Side-chain replacements in an antibody against proteinase inhibitor I13

The target is proteinase inhibitor I13 from Mesangiospermae: MADQCEGKDSWPELLGAQGTVAKETIESENSLVKAEIVLEGTIVPINIRRQCDRVRVWVDTDGIVTRVPTIG

The starting antibody Fv, numbered sequentially along each chain: VH: QVQLVQSGAEVKKPGSSVKVSCKASGGNFSDSQNHWVRQAPGQGLEYLGYIVPRFDTINYNEKFKGRVTITADKSTSTAYMELSSLRSEDTAVYYCARYEASKREPGESYWGQGTMVTVSS VL: DVVMTQSPLSLPVTLGQPASISCRSSQSLVDDDGDTQLYWFQQRPGQSPRRLIYKVSNLDSGVPDRFSGSGSGTDFTLKISRVEAEDVGVYYCMQLTGMPFTFGQGTKLEIK

In silico complex, binder last:
Amino acid sequence: MADQCEGKDSWPELLGAQGTVAKETIESENSLVKAEIVLEGTIVPINIRRQCDRVRVWVDTDGIVTRVPTIG
Amino acid sequence: QVQLVQSGAEVKKPGSSVKVSCKASGGNFSDSQNHWVRQAPGQGLEYLGYIVPRFDTINYNEKFKGRVTITADKSTSTAYMELSSLRSEDTAVYYCARYEASKREPGESYWGQGTMVTVSS
Amino acid sequence: DVVMTQSPLSLPVTLGQPASISCRSSQSLVDDDGDTQLYWFQQRPGQSPRRLIYKVSNLDSGVPDRFSGSGSGTDFTLKISRVEAEDVGVYYCMQLTGMPFTFGQGTKLEIK
């Protein structure tokens, strides 16, 4: 079986927050992950397998979180 | 109107490094996707990677990971591509290209004039 | 790597006649958001590349409407309804779904 990611893996409460605040919150609540802020419209590679050490924090041009941040 | 102006041609010895600059005038540099592409003489196009400067969102072509470094200076609206451990097969014109991030419709696309990098002994 | 295969590689065309360029990918170009990340570029002699079409079929600003793009999945086509002298150059398809992003080999269009 594939390993599951440890700790909190989803932050629904951060939808609509400032992206920088979301990054700080995510990294403080799960010390095993790094949050990467990504502007909507950025072309990112297909996420072939779940990355347990990464959270993409999608933001609009105002820096507001537009998707629920999740590990992967 | 956006313009991308690249640094001048360079002649380098094998094993050295080159850093190509791409200065943007106009537009929103920080929110733009800044792509790097190269073209060996008489050949097609090869992708190197990109940066979105606002949050340092960076993705590289794995072929060049470890040799290529892409950076941006928001204060000067300049993107950089540095290629290390140069070989003769790195001889190419290096282009920067810029696309604005957009959820509904991509912004205008712009390309720099190209920078010839020649690697020879 | 996603392999992009163009056909033909050389395309001599009579002025005013249509031209068609095929591009085939080794895997689906649909991304996680459901967009098909297939782009077309033109490189005129001695110039930098220029984007013509984004996401299969959308013309870039300033691109004449004689250009069109179509296709889905792994099979894509660029068409020029009436070739003009200014259309001479090399045409590339490009996928932006999988890293590394990759180009087709190029199709050299010339007036015969």

Every structure and every effect on binding here is a computer prediction, not a measurement.

What does heavy V52I/T57I do to the starting design, our first parent?

Prediction: The pair is expected to hurt badly. In CDR-H2, heavy T57 hydrogen-bonds to the backbone of target I37 and rests against target V38, while heavy V52 grazes target L39 and T42. The variant cannot be placed reliably on the target. Isoleucine lacks threonine's hydroxyl, so a lost hydrogen bond is plausible, but either replacement could be responsible.

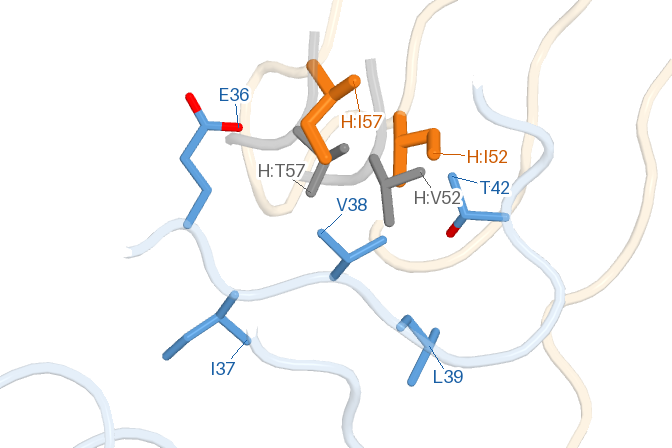
Heavy V52I/T57I, with old side chains in gray, new ones in orange, and target E36, I37, V38, L39 and T42 in blue. Each close-up shows one of several predicted models, with close polar atoms joined by dashes; the text counts only contacts that most of the models share.

What about heavy D31N, in CDR-H1?

Prediction: This variant is predicted to bind more tightly, and it becomes the parent. Both side chains lie against target L39. Asparagine is about the size of aspartate but has no charge, which may make it a more comfortable neighbor for a leucine.

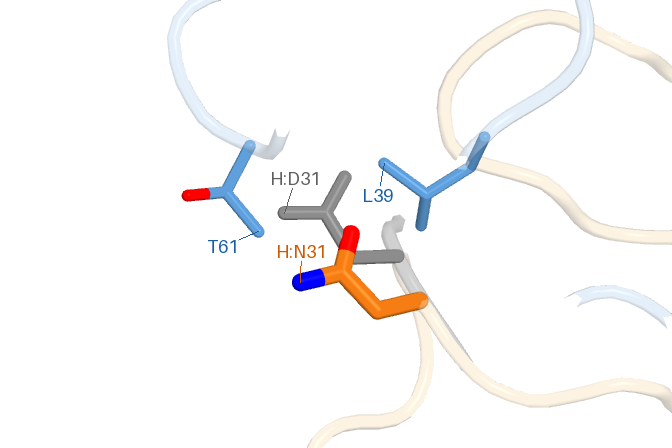
Heavy D31N beside target L39 and T61.

How does heavy F55L fare in CDR-H2?

Prediction: Binding is predicted to be much weaker. The parent's phenylalanine sits against target I37 and V59, and with leucine no dependable binding arrangement emerges. Leucine is hydrophobic too, so this patch probably needs the reach or flat face of the ring.

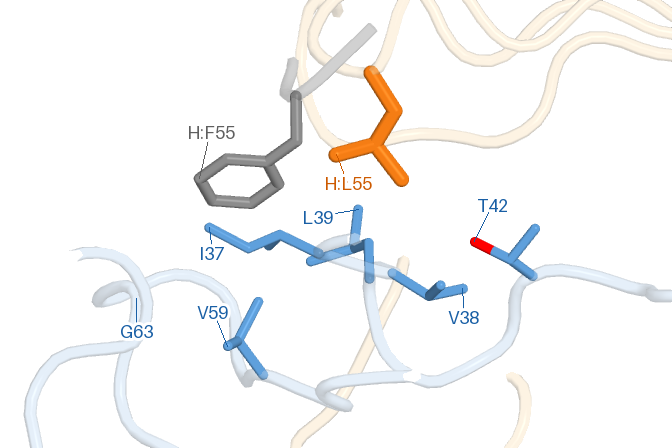
Heavy F55L among target I37, V38, L39 and V59.

What happens with light Q37F/T97Y?

Prediction: The pair is predicted to be harmless but no real help, so the parent stays. Light 37, in CDR-L1, moves its contact from target I43 to I46. Light 97, in CDR-L3, keeps its packing and its backbone-to-backbone hydrogen bond with target I46, a bond that needs no particular side chain. Elsewhere, light D31 gains contact with target I46, light D33 loses its salt bridge to target R67, and heavy Y50 trades target T42 and I43 for P45. The gains and losses may cancel.

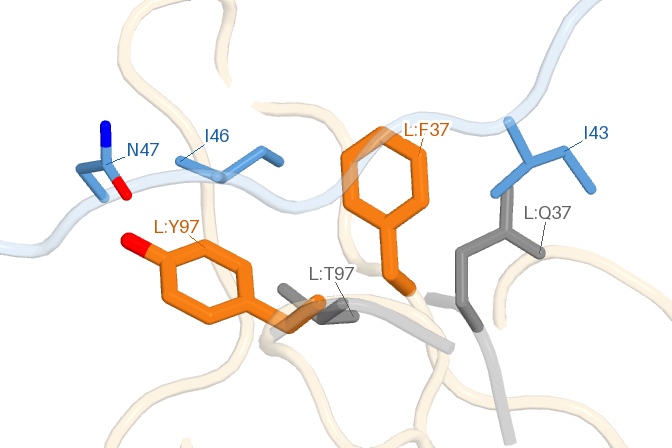
Light Q37F/T97Y with target I43, I46 and N47.

How does light D32Y/M99V compare with the parent?

Prediction: It is expected to hurt. Light D32, in CDR-L1, lies against target I46, whereas the larger tyrosine only brushes target I46 and R67. Light 99, in CDR-L3, touches target P45 as either methionine or valine. Looser packing at light 32 could explain the result, though the shorter valine may contribute.

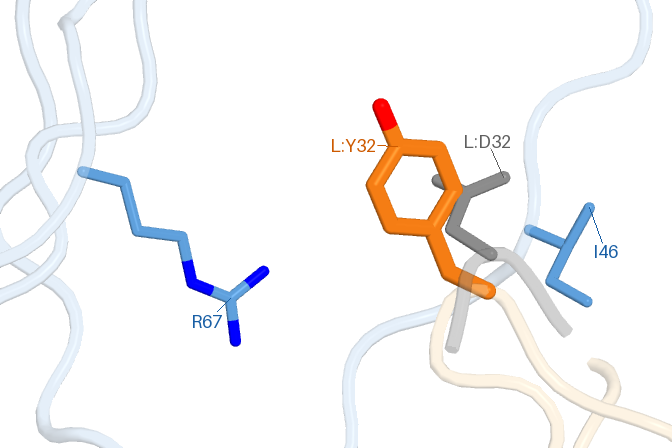
Light D32Y near target I46 and R67.

What is the effect of heavy V52T?

Prediction: The replacement is predicted to be harmful. Valine makes glancing contact with target T42, while the similarly shaped but polar threonine makes no lasting contact. Heavy T57 gains target E36, and heavy Y50 again exchanges its packing on target T42 and hydrogen bond to target I43 for contact with target P45. That shift also accompanies the neutral light Q37F/T97Y, so the contacts give no clear explanation.

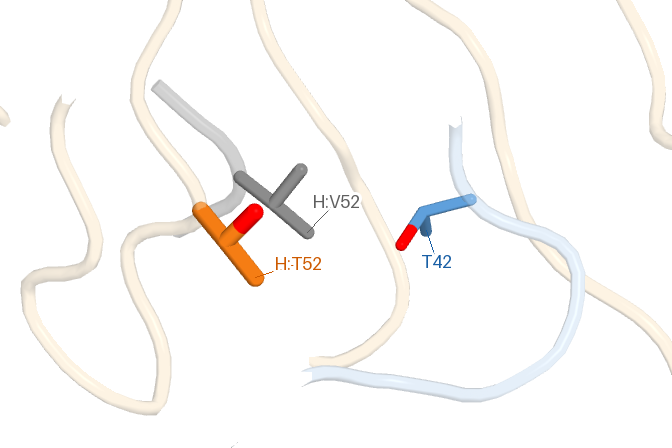
Heavy V52T next to target T42.

What comes of light D33E/F101Y?

Prediction: This variant is predicted to bind far more weakly. Light 33, in CDR-L1, keeps its salt bridge to target R67. Light 101, in CDR-L3, goes from packing against target P45 to hydrogen-bonding with the backbone of target I43. A new hydrogen bond need not be a gain: the hydroxyl must shed water and may displace the ring. The longer glutamate could also carry a cost.

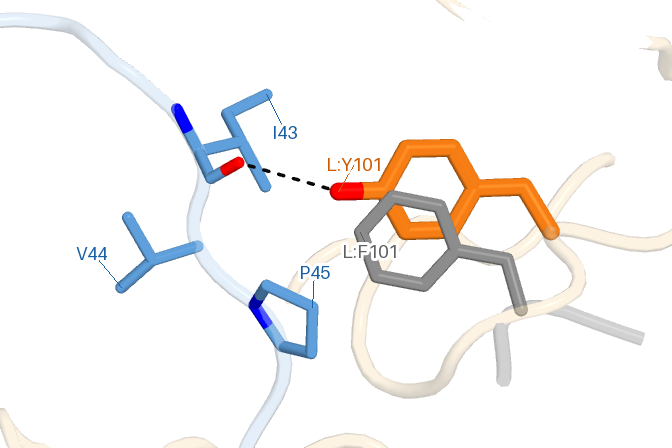
Light F101Y with target I43, V44 and P45.

And light G98E/F101Y?

Prediction: The pair is expected to hurt a great deal. Light G98 skims target P45, while glutamate finds no steady partner. The tyrosine again bonds to the backbone of target I43, now packing against that residue too. Two poor rounds share light F101Y, making it the likely cause, although it is never tested alone.

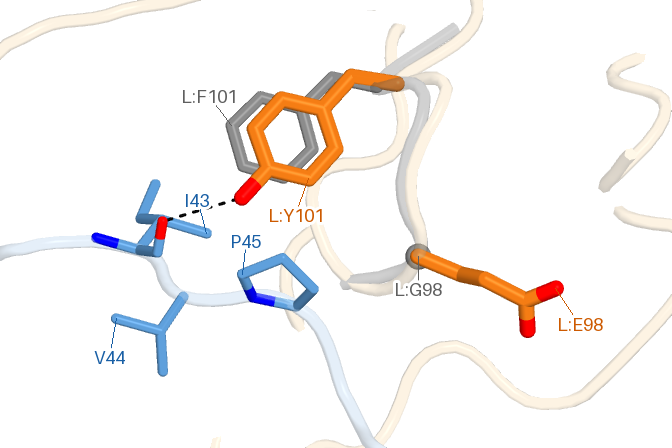
Light G98E/F101Y by target I43, V44 and P45, with the old binder laid onto the new pose.

Where does heavy T57W/R104K lead?

Prediction: Much weaker binding is expected. Both original residues hydrogen-bond to the target backbone, heavy T57 at target I37 and heavy R104, in CDR-H3, at target E40. The variant has no trustworthy placement. Tryptophan is bulky and lacks threonine's hydroxyl, while lysine lacks arginine's broad hydrogen-bonding head, so either bond could suffer.

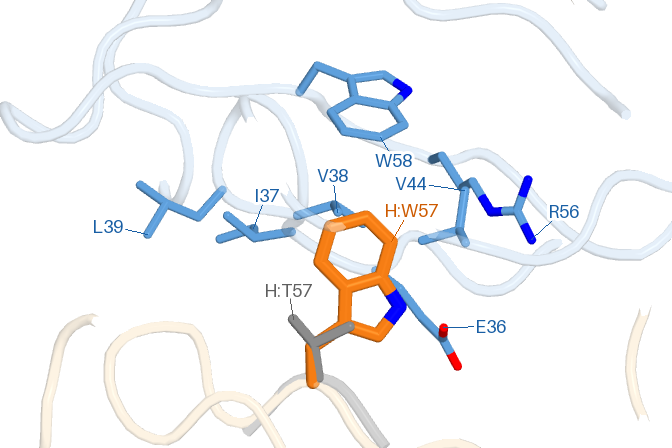
Heavy T57W laid onto the parent's pose, near target E36, I37, V38 and W58.

What does heavy T57M/E100Y do?

Prediction: It is predicted to be very harmful. Methionine reaches target V38, T42 and V44 but gives up the hydrogen bond to target I37. In CDR-H3, heavy E100 lies against target I43, whereas tyrosine only grazes target G41 and T42. Heavy Y50 also loses target T42. Every variant replacing heavy T57 fares badly, suggesting that its hydroxyl matters, though each carries a second replacement.

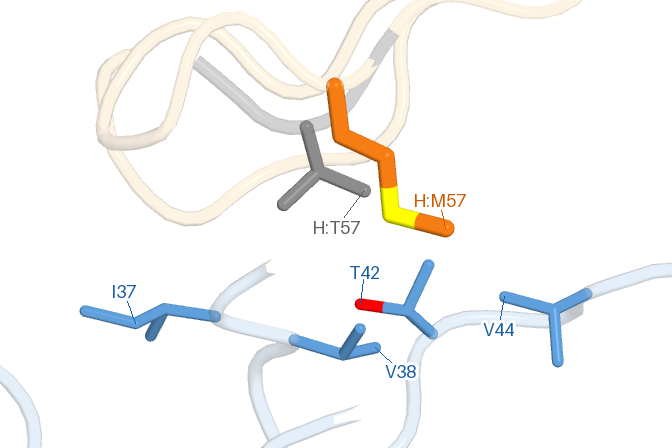
Heavy T57M among target I37, V38, T42 and V44.

How about heavy N28T with light L96I?

Prediction: The combination is expected to hurt severely. Heavy N28, in CDR-H1, has no stable target contact, while light L96, in CDR-L3, presses against target I43. The variant's position on the target is uncertain. Suspicion falls on light L96I because it reshapes a direct contact, but this round cannot separate the two.

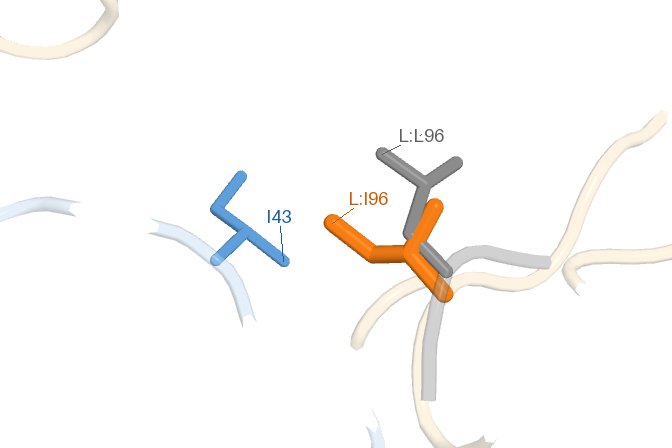
Light L96I beside target I43.

What follows from light Y39I/L96V?

Prediction: Binding is predicted to weaken sharply. Both parent residues meet target I43, light L96 closely and light Y39, in CDR-L1, only faintly. No convincing complex emerges for the variant. Shrinking both side chains may leave that target isoleucine poorly covered.

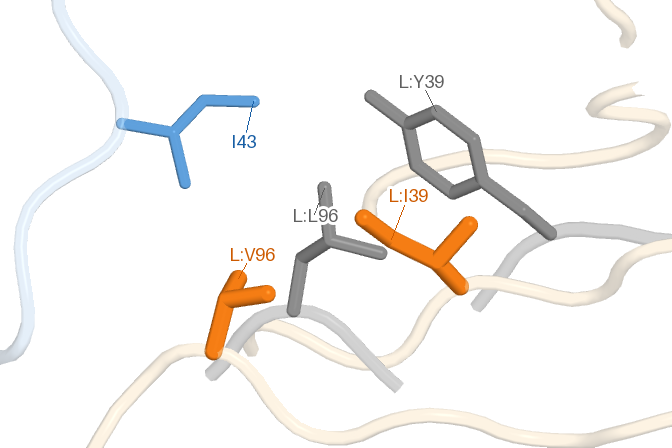
Light Y39I/L96V around target I43.

How does heavy R54Q with light G98K turn out?

Prediction: This pair is predicted to be very harmful. Heavy R54, in CDR-H2, hydrogen-bonds to the backbone of target T61, and light G98 just reaches target P45. The variant cannot be positioned with confidence. Glutamine may be too short to preserve the bond, or CDR-L3 may need glycine's flexibility.

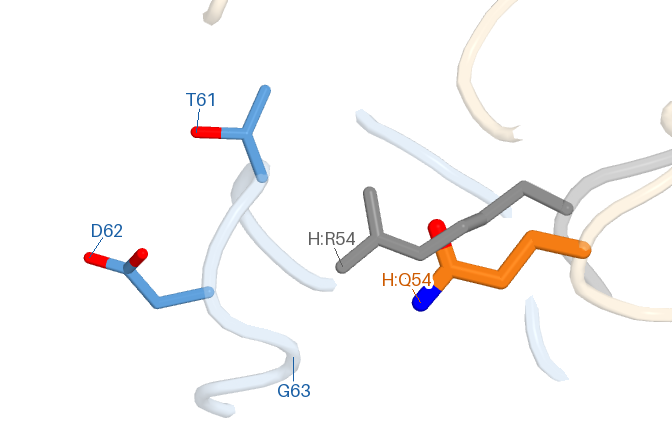
Heavy R54Q near target T61, D62 and G63.

What happens with heavy G107P and light T97I?

Prediction: Together they are expected to help, and both pass into the new parent. Light I97 keeps the backbone bond and packing with target I46, offering it a more hydrophobic neighbor. Heavy 107 makes no steady contact before or after, though proline may stiffen CDR-H3. Heavy K103 gains a salt bridge to target E40, and heavy T57 gains contact with target E36. Heavy Y50 shifts from target T42 and I43 to P45, which heavy N59 releases. Neither replacement can take sole credit.

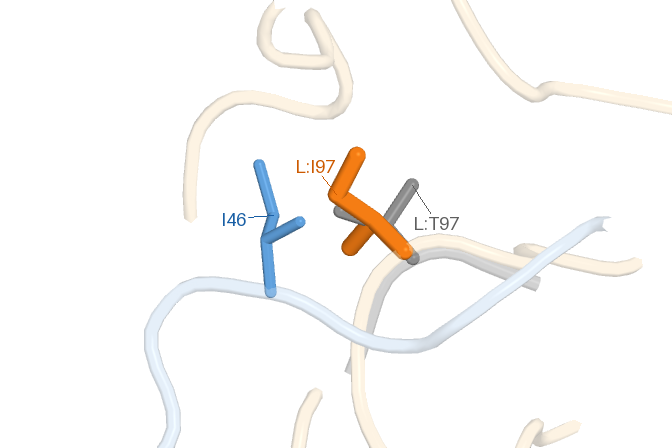
Light T97I beside target I46.

What does light L96I do alone?

Prediction: It is predicted to bind much more weakly than the new parent. Leucine packs against target I43, while the isoleucine variant has no reliable fit. The two side chains are isomers, so shape is the likely issue: branching nearer the backbone may not suit this site. Valine branches there too, consistent with the light Y39I/L96V round.

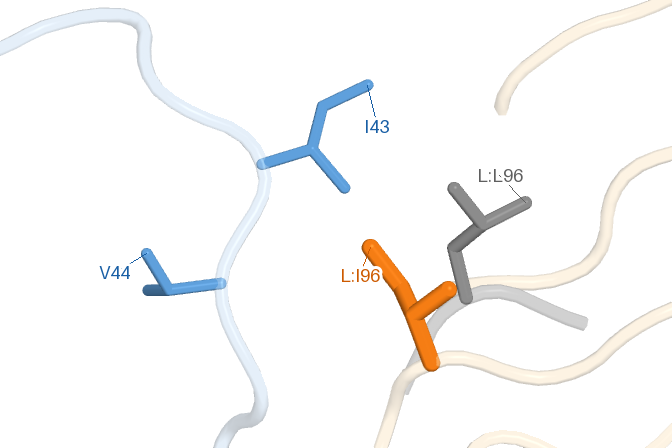
Light L96I with target I43 and V44.

What about heavy A101I with light Q27F?

Prediction: The pair is predicted to be helpful and is carried forward. In CDR-H3, heavy A101 only brushes target L39 through T42, whereas isoleucine settles against target L39, G41 and T42. In CDR-L1, light 27 goes from no lasting contact to packing against target I48. The added hydrophobic contact at either or both sites may outweigh two losses, heavy Y50's contact with target P45 and heavy K103's salt bridge to target E40.

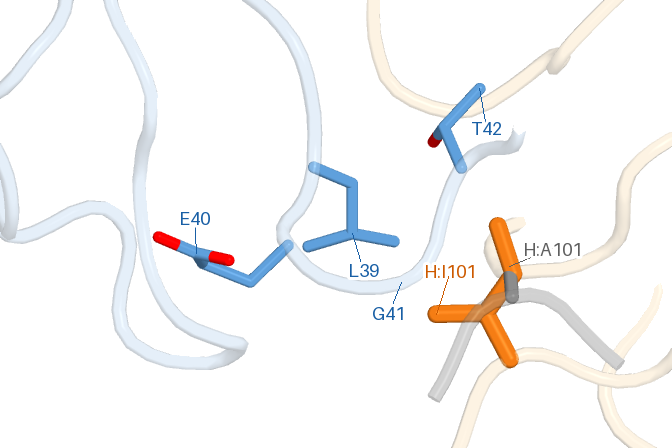
Heavy A101I along target L39, E40, G41 and T42.

How does heavy Q33Y with light L96V fare?

Prediction: It is expected to hurt greatly, so the parent stays. Heavy Q33, in CDR-H1, hydrogen-bonds to the backbone of target I43, and both it and light L96 pack against that residue. The variant yields no credible binding arrangement. Tyrosine may crowd the site, but light L96V is already suspect and could account for the result.

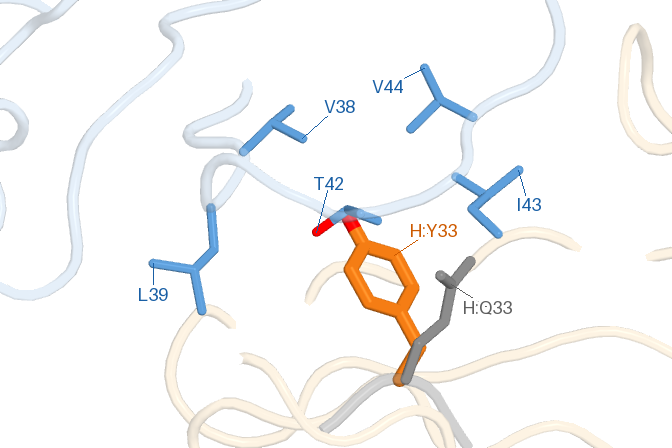
Heavy Q33Y laid onto the parent's pose, near target T42, I43 and V44.

The best design overall carries heavy D31N/A101I/G107P and light Q27F/T97I: VH: QVQLVQSGAEVKKPGSSVKVSCKASGGNFSNSQNHWVRQAPGQGLEYLGYIVPRFDTINYNEKFKGRVTITADKSTSTAYMELSSLRSEDTAVYYCARYEISKREPPESYWGQGTMVTVSS VL: DVVMTQSPLSLPVTLGQPASISCRSSFSLVDDDGDTQLYWFQQRPGQSPRRLIYKVSNLDSGVPDRFSGSGSGTDFTLKISRVEAEDVGVYYCMQLIGMPFTFGQGTKLEIK

It is predicted to bind far more tightly than the starting design, with moderate confidence in the modelled interface.

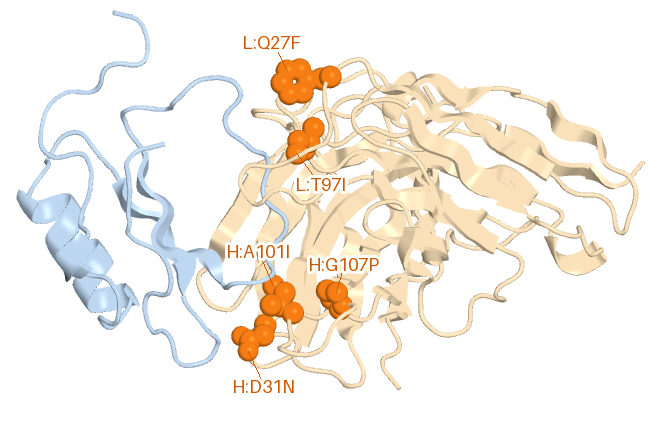
The whole final complex, with the target in pale blue, the binder in pale orange and side chains that differ from the start as orange spheres.

So what does this target want? The predictions favor hydrophobic cover along the strand and loop from target I37 to I48. That means an aromatic ring at heavy 55 for target I37 and nearby V59, leucine at light 96 for target I43, and light M99 and F101 around target P45. Neutral asparagine is preferred to aspartate at heavy 31, beside target L39. Nonpolar side chains at heavy 101, light 97 and light 27 also look favorable, though each is tested only in a pair.

The favored polar contacts mostly grip the target's backbone: heavy Q33 at target I43, heavy R54 at target T61, heavy T57 at target I37, and the backbone of light 97 at target I46. Light D33 adds a salt bridge to target R67.

The clearest replacements to avoid are heavy F55L, light L96I and, less severely, heavy V52T. Paired rounds also argue against tyrosine at light 101 and against replacing heavy T57 or light G98. Overall, the predictions favor keeping the shapes of the central contacts, where even conservative replacements can be costly, and adding hydrophobic surface where the binder only just reaches the target.